# Designing a minibinder for a RecT family protein

Target, a RecT family protein: MQTNLELTADPSKEIIPAEISETELEKIHPVPGTFGDKGSFEHAQRVAKMLSTSSLVPKDFQNNVQNTMIALEMANRIGASPLMVMQNLYIVHGKPSWSSSFIISAINASKKFSPLRFEVSGEGDQYGCMAWAYDLNTGEKLEGPKVTMAMANAEGWVNKAGSKWKTMPELMMRYRSAAFFGRLYAPEILMGMQTAEEVQDVEIRTVSTEEKVKALQDKLKSIQDGK

Starting binder: MSKLTKKEQYIIALMLYEILDDILYEDYDKLDEKAKKKFKELMDMGFDLLAAEEIDEDKFMEFLKKFEKFMEENFPDSPLLNFLKQLIKFLS

This is the structural model for those sequences.
């Protein structure tokens, strides 16, 4: 007898929704412990399969149940909608990566830390940024590594083609320091992934600006229609 | 703002910030120096909104208005400009 993981003839045929609106997608909440037990895992597979067939999800998730399950697990961990996660989870060189702005919001939404704060100090090559926050459970002040221009130069970030380190170094320092804080104190949020900004100088974005504007229009319309 | 919850404002701000990030990588180098300065200010405003524990509604409205003005001056044919005008009108 095959296991229930092998009972389906064609996983793509178990969930064949005609079309799912953005509003319906936003109502799909992550199940508790998506990978925590067999029943929850099978439910997550069905939800991921349904979502992956929708034209509303970004291309890296279309017909890709595995990537969609990663997005569902992350949505569950941070309390965000699956669609919001999928729009901020990039596949770069075959590896999932977060947008840096999303990392900051995910840390804040976790309720594990006080809001991230940024300490900027130094000049020239010592100009840099450190992210810090309090651990809300213990009261301990948690400090990430200081990210400096010396580090950015030594690692080659500044001179990489298309790099924004020369044009917006303060923003890049905040992004990197937030990512380092997250890796050090909340690796479960990052799930070991790099940020898109760490690799983005040559990466192809998976969601076009036009698609993002359309998603904004649909979001506002959904709110206006009242619920 | 009574018409949007703070959670809704945060989600919209995040979505708008991701579009600013697209502009940074795709269009920023083509902007004149005055527009580049305004863009840097706009990026800083968006980042600060998202870094806060709870979105500040007044700063959110200021961000929208400055983003609208930036788009009107530099990308007047963009559908984003129409969205920003619509959102600001809805919140007014």
């Amino acid at each position: 007898m095959q296991t229930n993981l092998e009972l389906t003839a064609d996983p793509s045929k178990e969930i064949i929704p005609a079309e799912i609106s953005e509003t319906e997608l936003e109502k799909i909440h992550p199940v508790p412990g998506t990978f925590g037990d067999k029943g929850s895992f099978e439910h997550a597979q069905r939800v991921a399969k349904m979502l992956s067939t929708s034209s509303l999800v970004p291309k890296d998730f279309q017909n890709n149940v595995q990537n969609t399950m990663i997005a569902l697990e992350m949505a569950n961990r941070i309390g965000a909608s699956p669609l919001m996660v999928m729009q901020n989870l990039y596949i770069v060189h075959g590896k999932p990566s977060w947008s840096s702005s999303f990392i900051i919001s995910a840390i804040n939404a976790s309720k594990k830390f006080s809001p991230l704060r940024f300490e900027v100090s130094g000049e020239g090559d010592q100009y840099g940024c450190m992210a810090w926050a309090y651990d809300l459970n213990t009261g301990e002040k948690l400090e990430g590594p200081k990210v400096t221009m010396a580090m950015a130069n030594a690692e080659g970030w500044v001179n990489k083609a298309g790099s924004k380190w020369k044009t917006m170094p303060e923003l890049m320092m905040r992004y990197r320091s937030a990512a380092f804080f997250g890796r050090l104190y909340a690796p479960e949020i990052l799930m070991g992934m790099q940020t898109a900004e760490e690799v983005q100088d040559v990466e192809i974005r998976t969601v076009s600006t036009e698609e993002k504007v359309k998603a904004l229009q649909d979001k506002l319309k959904s709110i206006q229609d009242g619920k | 703002m009574s018409k949007l919850t703070k959670k809704e404002q945060y989600i919209i701000a995040l979505m708008l910030y991701e579009i600013l990030d697209d502009i940074l990588y795709e269009d920023y180098d083509k902007l004149d120096e005055k527009a580049k300065k305004k863009f840097k200010e706009l990026m800083d405003m968006g980042f600060d909104l998202l870094a806060a524990e709870e979105i500040d509604e007044d700063k959110f409205m200021e961000f929208l208005k400055k983003f609208e003005k930036f788009m009107e001056e530099n990308f007047p044919d963009s559908p984003l400009l129409n969205f920003l005008k619509q959102l600001i009108k809805f919140l007014s």

All structures and outcomes described here are model predictions, and none comes from an experiment.

## Ile19→Glu + Asp22→Asn + Lys40→Tyr

Problem: The starting binder, our first parent sequence, has no reliable pose and so no contacts to assign. What do these mutations in its first two helices do?

Solution: The variant comes out behind in the prediction and is dropped. It also lacks a dependable pose, leaving no contacts to explain the result.

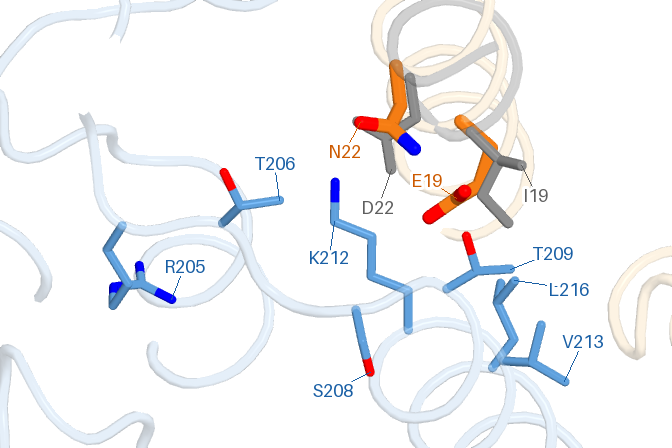
Asp22→Asn and Ile19→Glu near target Arg205, Thr209 and Lys212, with old side chains gray, new ones orange and target residues blue. In every panel, a dashed line is a polar contact in that particular model; the text goes by what most predictions agree on, which may be fewer bonds.

## Asp21→Ile + Tyr25→Asp + Leu80→Ile

Problem: Binder Asp21 and Tyr25 lie in helix 1 and Leu80 in helix 4, all without established partners. How does this variant fare?

Solution: The calculation disfavors it, and the parent sequence stays. Its placement remains too uncertain to suggest a cause.

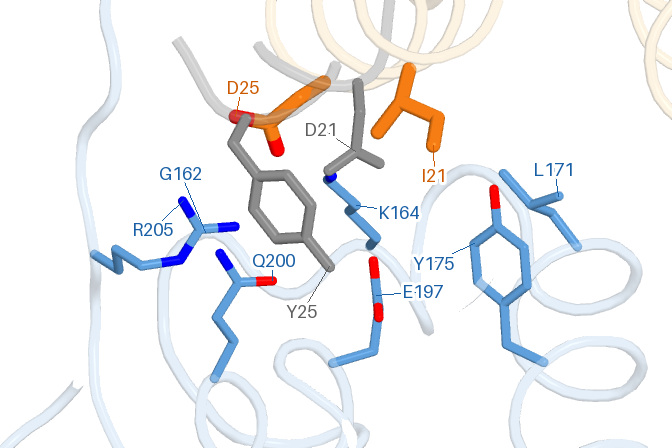
Tyr25→Asp and Asp21→Ile beside target Lys164, Tyr175 and Arg205.

## Glu18→Gln + Asp21→Glu + Leu80→Thr

Problem: With no contacts yet defined, what follows from neutralizing binder position 18, lengthening the acid at 21 and making 80 polar?

Solution: This variant comes out ahead in the prediction and becomes the parent sequence. A pose emerges in which Gln18 hydrogen-bonds to target Asn88, Ser99 and Ser101. Glu21 hydrogen-bonds to target Tyr175, despite the like-charged Glu197 nearby, while Thr80 only grazes the target. An amide, able to donate and accept hydrogen bonds, plausibly suits this polar patch, though no mutation is tested alone.

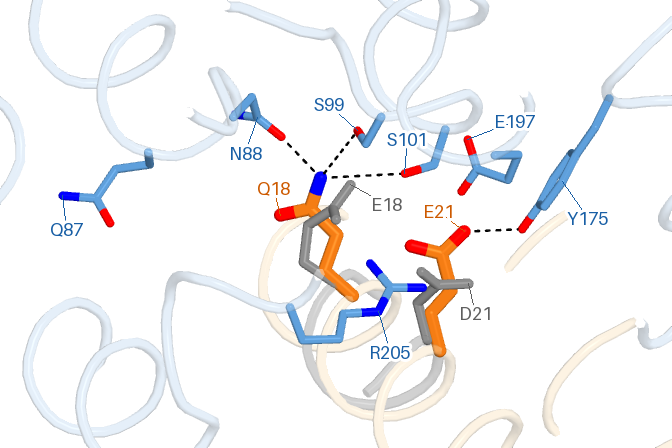
Glu18→Gln and Asp21→Glu among target Asn88, Ser99, Ser101 and Tyr175.

## Tyr25→Val + Tyr28→Ile + Glu53→Ala

Problem: Binder Tyr25 rests against target Lys164, Tyr28 against Thr167, and the loop residue Glu53 against Pro115. What is the effect of smaller side chains?

Solution: They are predicted to be harmful and are not kept. The pose becomes unreliable, perhaps because the shorter residues cannot reach their partners.

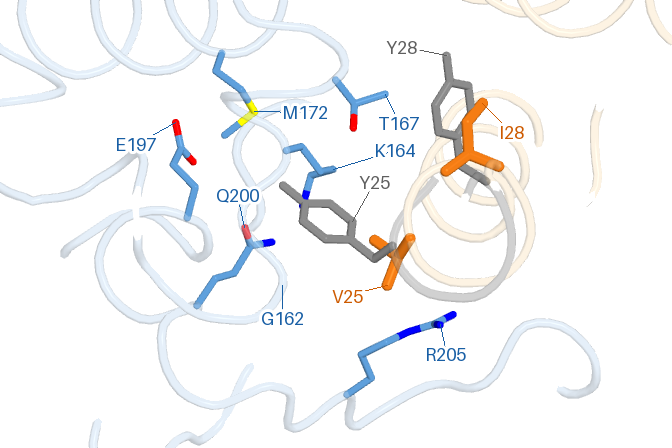
Tyr25→Val and Tyr28→Ile near target Lys164 and Thr167.

## Leu14→Ile + Met15→Phe + Asp29→Glu

Problem: In helix 1, binder Leu14 touches target Ser101, Met15 meets Ala215 and Leu216, and Asp29 forms a salt bridge with Lys164. How do related residues compare?

Solution: The variant is disfavored by the calculation. Ile14 shifts to target Met84, Phe15 adds Gln87, and Glu29 trades the salt bridge for a hydrogen bond to Thr167. Binder Gln18 also loses its bonds to target Ser99 and Ser101. These polar losses may outweigh the added packing.

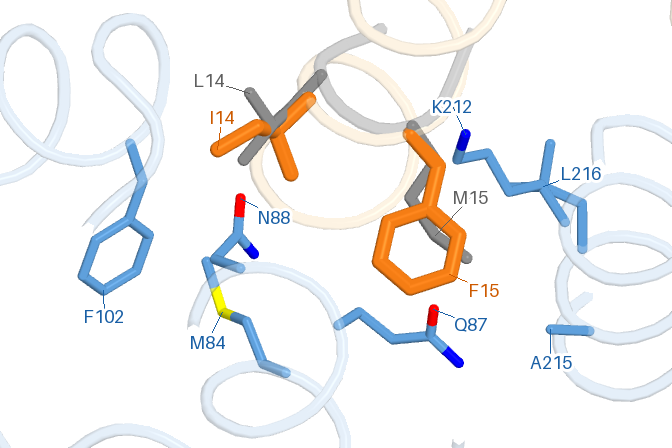
Met15→Phe and Leu14→Ile near target Met84, Gln87, Ala215 and Leu216.

## Leu14→Tyr + Met15→Phe + Phe47→Tyr + Phe83→Thr

Problem: Binder Phe47, in helix 2, nestles among target Ile104, Phe118, Leu171, Arg174 and Tyr175. Phe83 covers target Leu216, Gln217 and Leu220, while Leu14 and Met15 touch Ser101 and Ala215/Leu216 respectively. What happens when all four change?

Solution: The set is predicted to be strongly deleterious, and no dependable pose remains. Burying a hydroxyl at 47 or removing the ring at 83 could each spoil a largely hydrophobic contact.

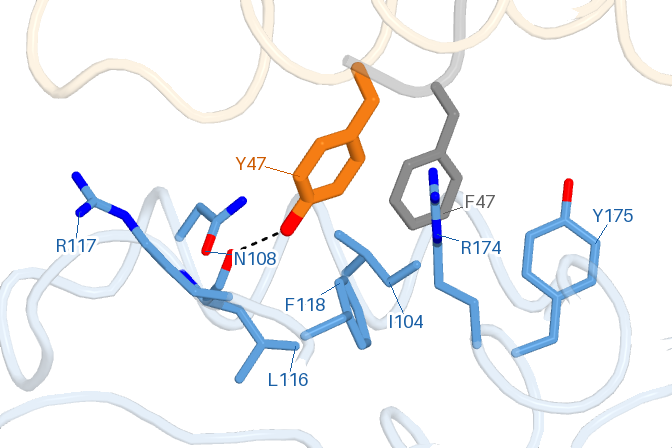
Phe47→Tyr among target Ile104, Phe118, Arg174 and Tyr175.

## Ile12→Gly + Leu16→Phe + Phe90→Asn

Problem: Binder Ile12 and Leu16 lean on target Leu216, and Phe90 on Leu220 and Gln224. How does reshaping this surface turn out?

Solution: The variant falls far behind in the prediction, with its placement now uncertain. Gly12 and Asn90 probably strip nonpolar cover from the target helix, and glycine may also destabilize the binder's own helix.

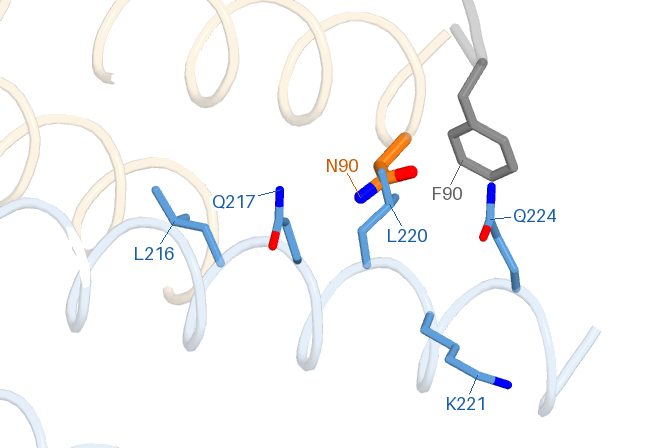
Phe90→Asn near target Leu220 and Gln224, with the variant laid onto the parent's pose.

## Leu4→Val + Asp22→Asn + Met43→Arg + Glu53→Gln

Problem: Binder Asp22 forms salt bridges with target Arg205 and Lys212 and hydrogen-bonds to Thr209. Leu4 touches target Ile223, Met43 touches Met168, and Glu53 touches Pro115. What do these replacements do?

Solution: The calculation strongly disfavors them and finds no reliable pose. Asparagine cannot form salt bridges, and Arg43 brings charge to a nonpolar contact; either might contribute.

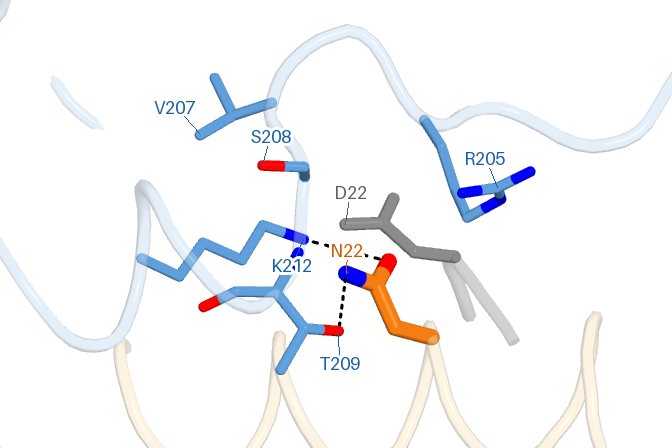
Asp22→Asn beside target Arg205, Thr209 and Lys212.

## Phe67→Tyr + Pro79→Glu + Ser92→Asn

Problem: Binder Phe67, in helix 3, and the terminal Ser92 have no lasting target contacts, while Pro79 brushes target Val213. How does the variant compare?

Solution: It is predicted to be neutral, so the parent sequence stays. Glu79 grazes target Val213 and Gln217, Tyr67 and Asn92 remain unengaged, and binder Gln18 loses its bond to target Ser99. The mutations' peripheral location may explain the small effect.

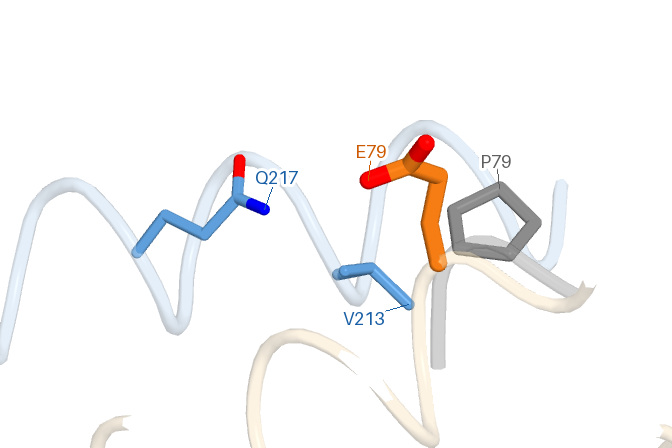
Pro79→Glu near target Val213 and Gln217.

## Lys7→His + Tyr17→Phe + Asp44→Glu + Met61→Asn

Problem: Binder Tyr17 lies against target Ser101 and Tyr175, hydrogen-bonding to the latter, and Asp44 pairs with Arg174. Lys7 and Met61 have no steady target partners. What comes of changing them?

Solution: The mutations are predicted to be beneficial, giving a new parent sequence. Phe17 retains only target Ser101. Glu44 keeps the salt bridge but approaches the like-charged target Glu170, while His7 and Asn61 stay unengaged. These contacts do not explain the gain.

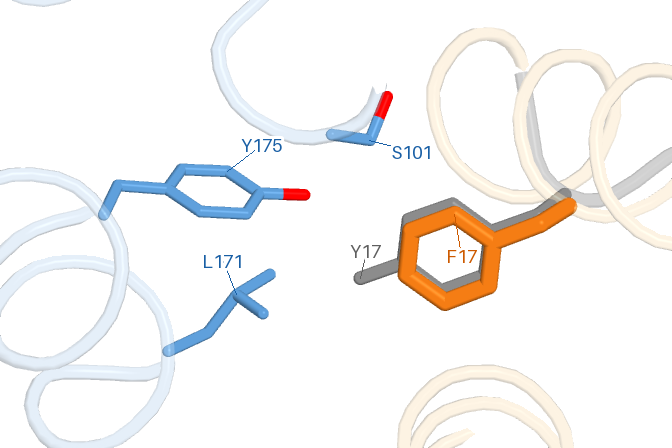
Tyr17→Phe beside target Ser101, Leu171 and Tyr175.

## Ile19→Glu + Leu50→Ser + Phe83→Arg + Gln86→Val

Problem: Binder Ile19 sits against target Thr209 and Lys212, and Leu50 makes a backbone hydrogen bond with Asn108. Phe83 spans target Leu216, Gln217 and Leu220, and Gln86 also meets Leu220. What is the result here?

Solution: The variant is predicted to be very harmful and has no settled pose. Charges at 19 and 83 probably fit poorly where nonpolar side chains lay against the target helix.

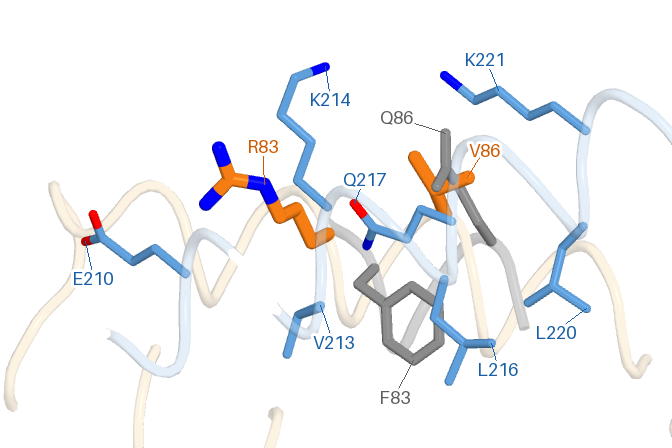
Phe83→Arg and Gln86→Val along target Leu216, Gln217 and Leu220.

## Ala51→Val + Phe67→Tyr + Pro79→Glu

Problem: Binder Ala51, in helix 2, lightly touches target Asn108, Pro115 and Leu116. Pro79 brushes target Val213, and Phe67 has no steady partner. How does this combination do?

Solution: It comes out far ahead in the prediction and becomes the parent sequence. Val51 extends its light contacts to target Ile104 and Phe118, Glu79 also grazes Gln217, and Tyr67 stays unengaged. Binder Gln18 and Glu21 gain contacts with target Arg205, although Glu21 nears the acidic Glu203. Val51 may fill a hydrophobic hollow better. It is the likeliest contributor, since the other two mutations appeared in a neutral variant, but that had a different parent and included Ser92→Asn.

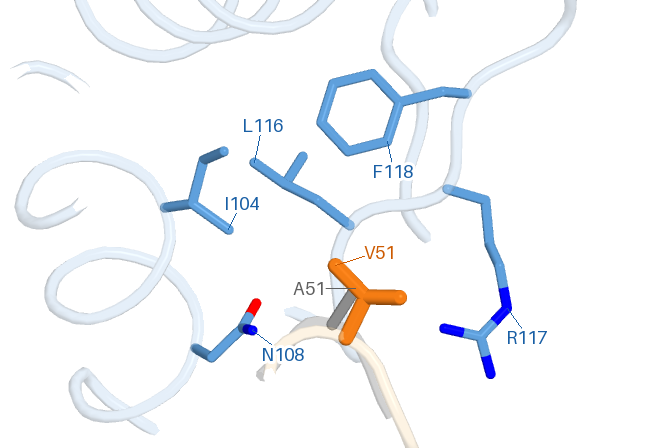
Ala51→Val among target Ile104, Asn108, Leu116 and Phe118.

## Tyr10→Ser + Gln18→Asn + Glu44→Asp

Problem: Binder Gln18 hydrogen-bonds to target Asn88 and Ser101, makes a backbone hydrogen bond with Arg205 and rests on Lys212. Tyr10 grazes target Ser105 and Asn108, and Glu44 pairs with Arg174. What does shortening each do?

Solution: The variant is heavily disfavored by the calculation. Asn18 holds target Asn88 and Ser101 but loses Arg205 and Lys212, Ser10 disengages, and Asp44 keeps its salt bridge. Binder Ile12 also loses its packing on target Leu216, and Glu21 on Arg205. Glutamine's reach may be needed to span this site.

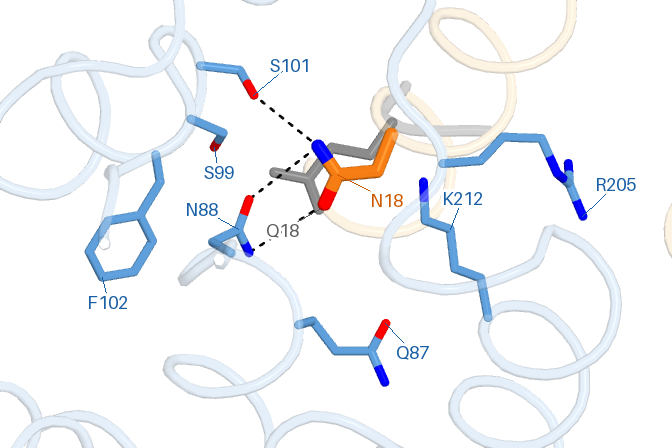
Gln18→Asn among target Asn88, Ser101, Arg205 and Lys212.

## Met15→Val + Leu24→Gln + Phe83→Leu

Problem: Binder Leu24 lies against target Lys164 and Met168, with a backbone hydrogen bond to Lys164. Met15 meets target Ala215 and Leu216, and Phe83 covers Leu216, Gln217 and Leu220. How do the substitutes perform?

Solution: The calculation places them far behind, without a trustworthy pose. Smaller residues at 15 and 83 and a polar one at 24 probably erode hydrophobic packing.

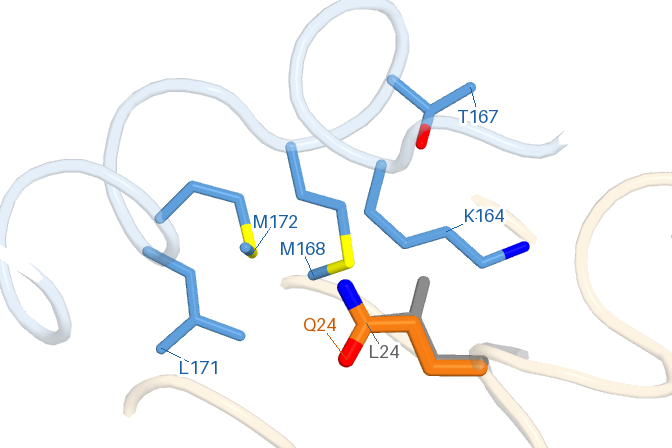
Leu24→Gln near target Lys164 and Met168.

## Ile11→Tyr + Asp22→Tyr + Phe83→Leu

Problem: Binder Ile11 touches target Met84, Asp22 bonds to Arg205, Lys212 and Thr209, and Phe83 spans Leu216, Gln217 and Leu220. What follows from adding two rings and removing one?

Solution: The exchange is predicted to be markedly deleterious. Tyr11 adds target Leu216 and Lys219, but Tyr22 merely rests on Ser208 and Thr209, and Leu83 no longer reaches Leu220. The extra packing seems unable to make up for the lost salt bridges and shorter reach.

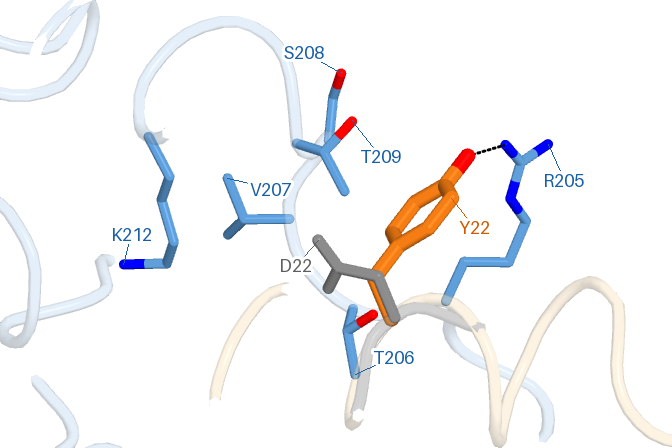
Asp22→Tyr near target Arg205, Ser208, Thr209 and Lys212.

## Glu21→Trp + Asp29→Asn + Phe90→Thr

Problem: Binder Glu21 hydrogen-bonds to target Ser101 and Tyr175 and forms a salt bridge with Arg205, though it lies near Glu203. Asp29 pairs with target Lys164, and Phe90 covers Leu220, Ile223 and Gln224. What is the effect of replacing them?

Solution: The variant is strongly disfavored by the calculation, and its pose is unreliable. Likely costs include the removed acids and reduced hydrophobic surface at 90.

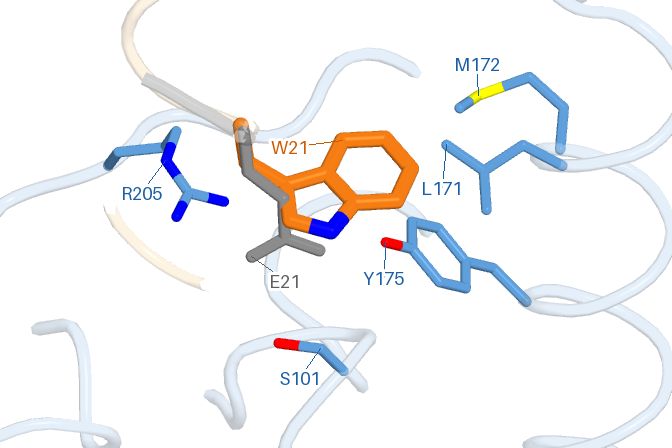
Glu21→Trp near target Ser101, Tyr175 and Arg205, with the variant laid onto the parent's pose.

## Glu21→Met + Glu44→Asn + Phe90→Tyr

Problem: Binder Glu21 and Glu44 form salt bridges with target Arg205 and Arg174 respectively, and Phe90 lies on Leu220, Ile223 and Gln224. How do these uncharged replacements fare?

Solution: They come out far behind in the prediction, with no dependable pose. Leaving the target arginines without these partners is a plausible cause, though Tyr90's share cannot be separated.

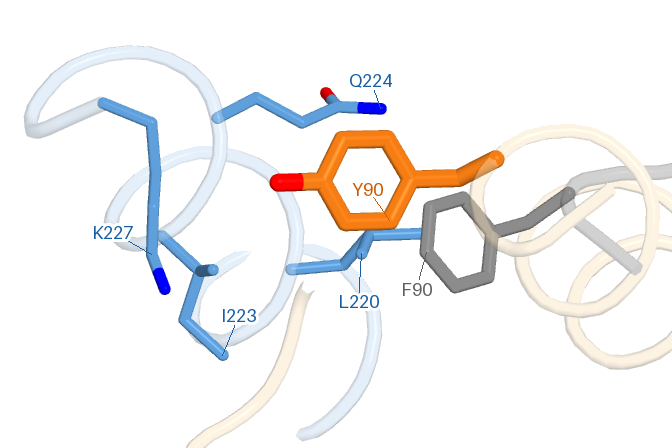
Phe90→Tyr beside target Leu220, Ile223 and Gln224.

## The final design

The best design is the parent sequence formed by Ala51→Val + Phe67→Tyr + Pro79→Glu. It also carries Lys7→His + Tyr17→Phe + Glu18→Gln + Asp21→Glu + Asp44→Glu + Met61→Asn + Leu80→Thr. It comes out far ahead of the start in the prediction, with a confidently modelled interface.

Final binder: MSKLTKHEQYIIALMLFQILEDILYEDYDKLDEKAKKKFKELMEMGFDLLVAEEIDEDKFNEFLKKYEKFMEENFPDSETLNFLKQLIKFLS

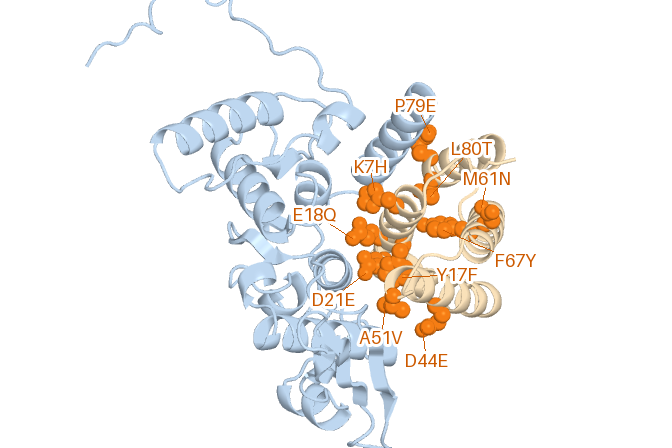
The whole final complex, with the target pale blue, the binder pale orange and side chains that differ from the start as orange spheres.

## What this target wants from a binder

The predictions favor a polar center on binder helix 1: Gln18 reaching target Asn88 and Ser101, Glu21 meeting Tyr175 and Arg205, and Asp22 pairing with Arg205 and Lys212. Acids at binder positions 29 and 44 complement target Lys164 and Arg174.

Around this center, they favor nonpolar packing. Binder Ile12, Met15, Leu16, Ile19, Phe83 and Phe90 line the target helix from Thr209 to Gln224. Binder Phe47, with Val51 beside it, occupies the patch around target Ile104 and Phe118, while Leu24, Tyr25, Tyr28 and Met43 cover target Lys164, Thr167 and Met168.

The calculations argue against neutralizing those acids, shortening Gln18, shrinking the aromatic residues or putting charge into the nonpolar contacts. Because every variant combines mutations, each single-position preference remains an inference.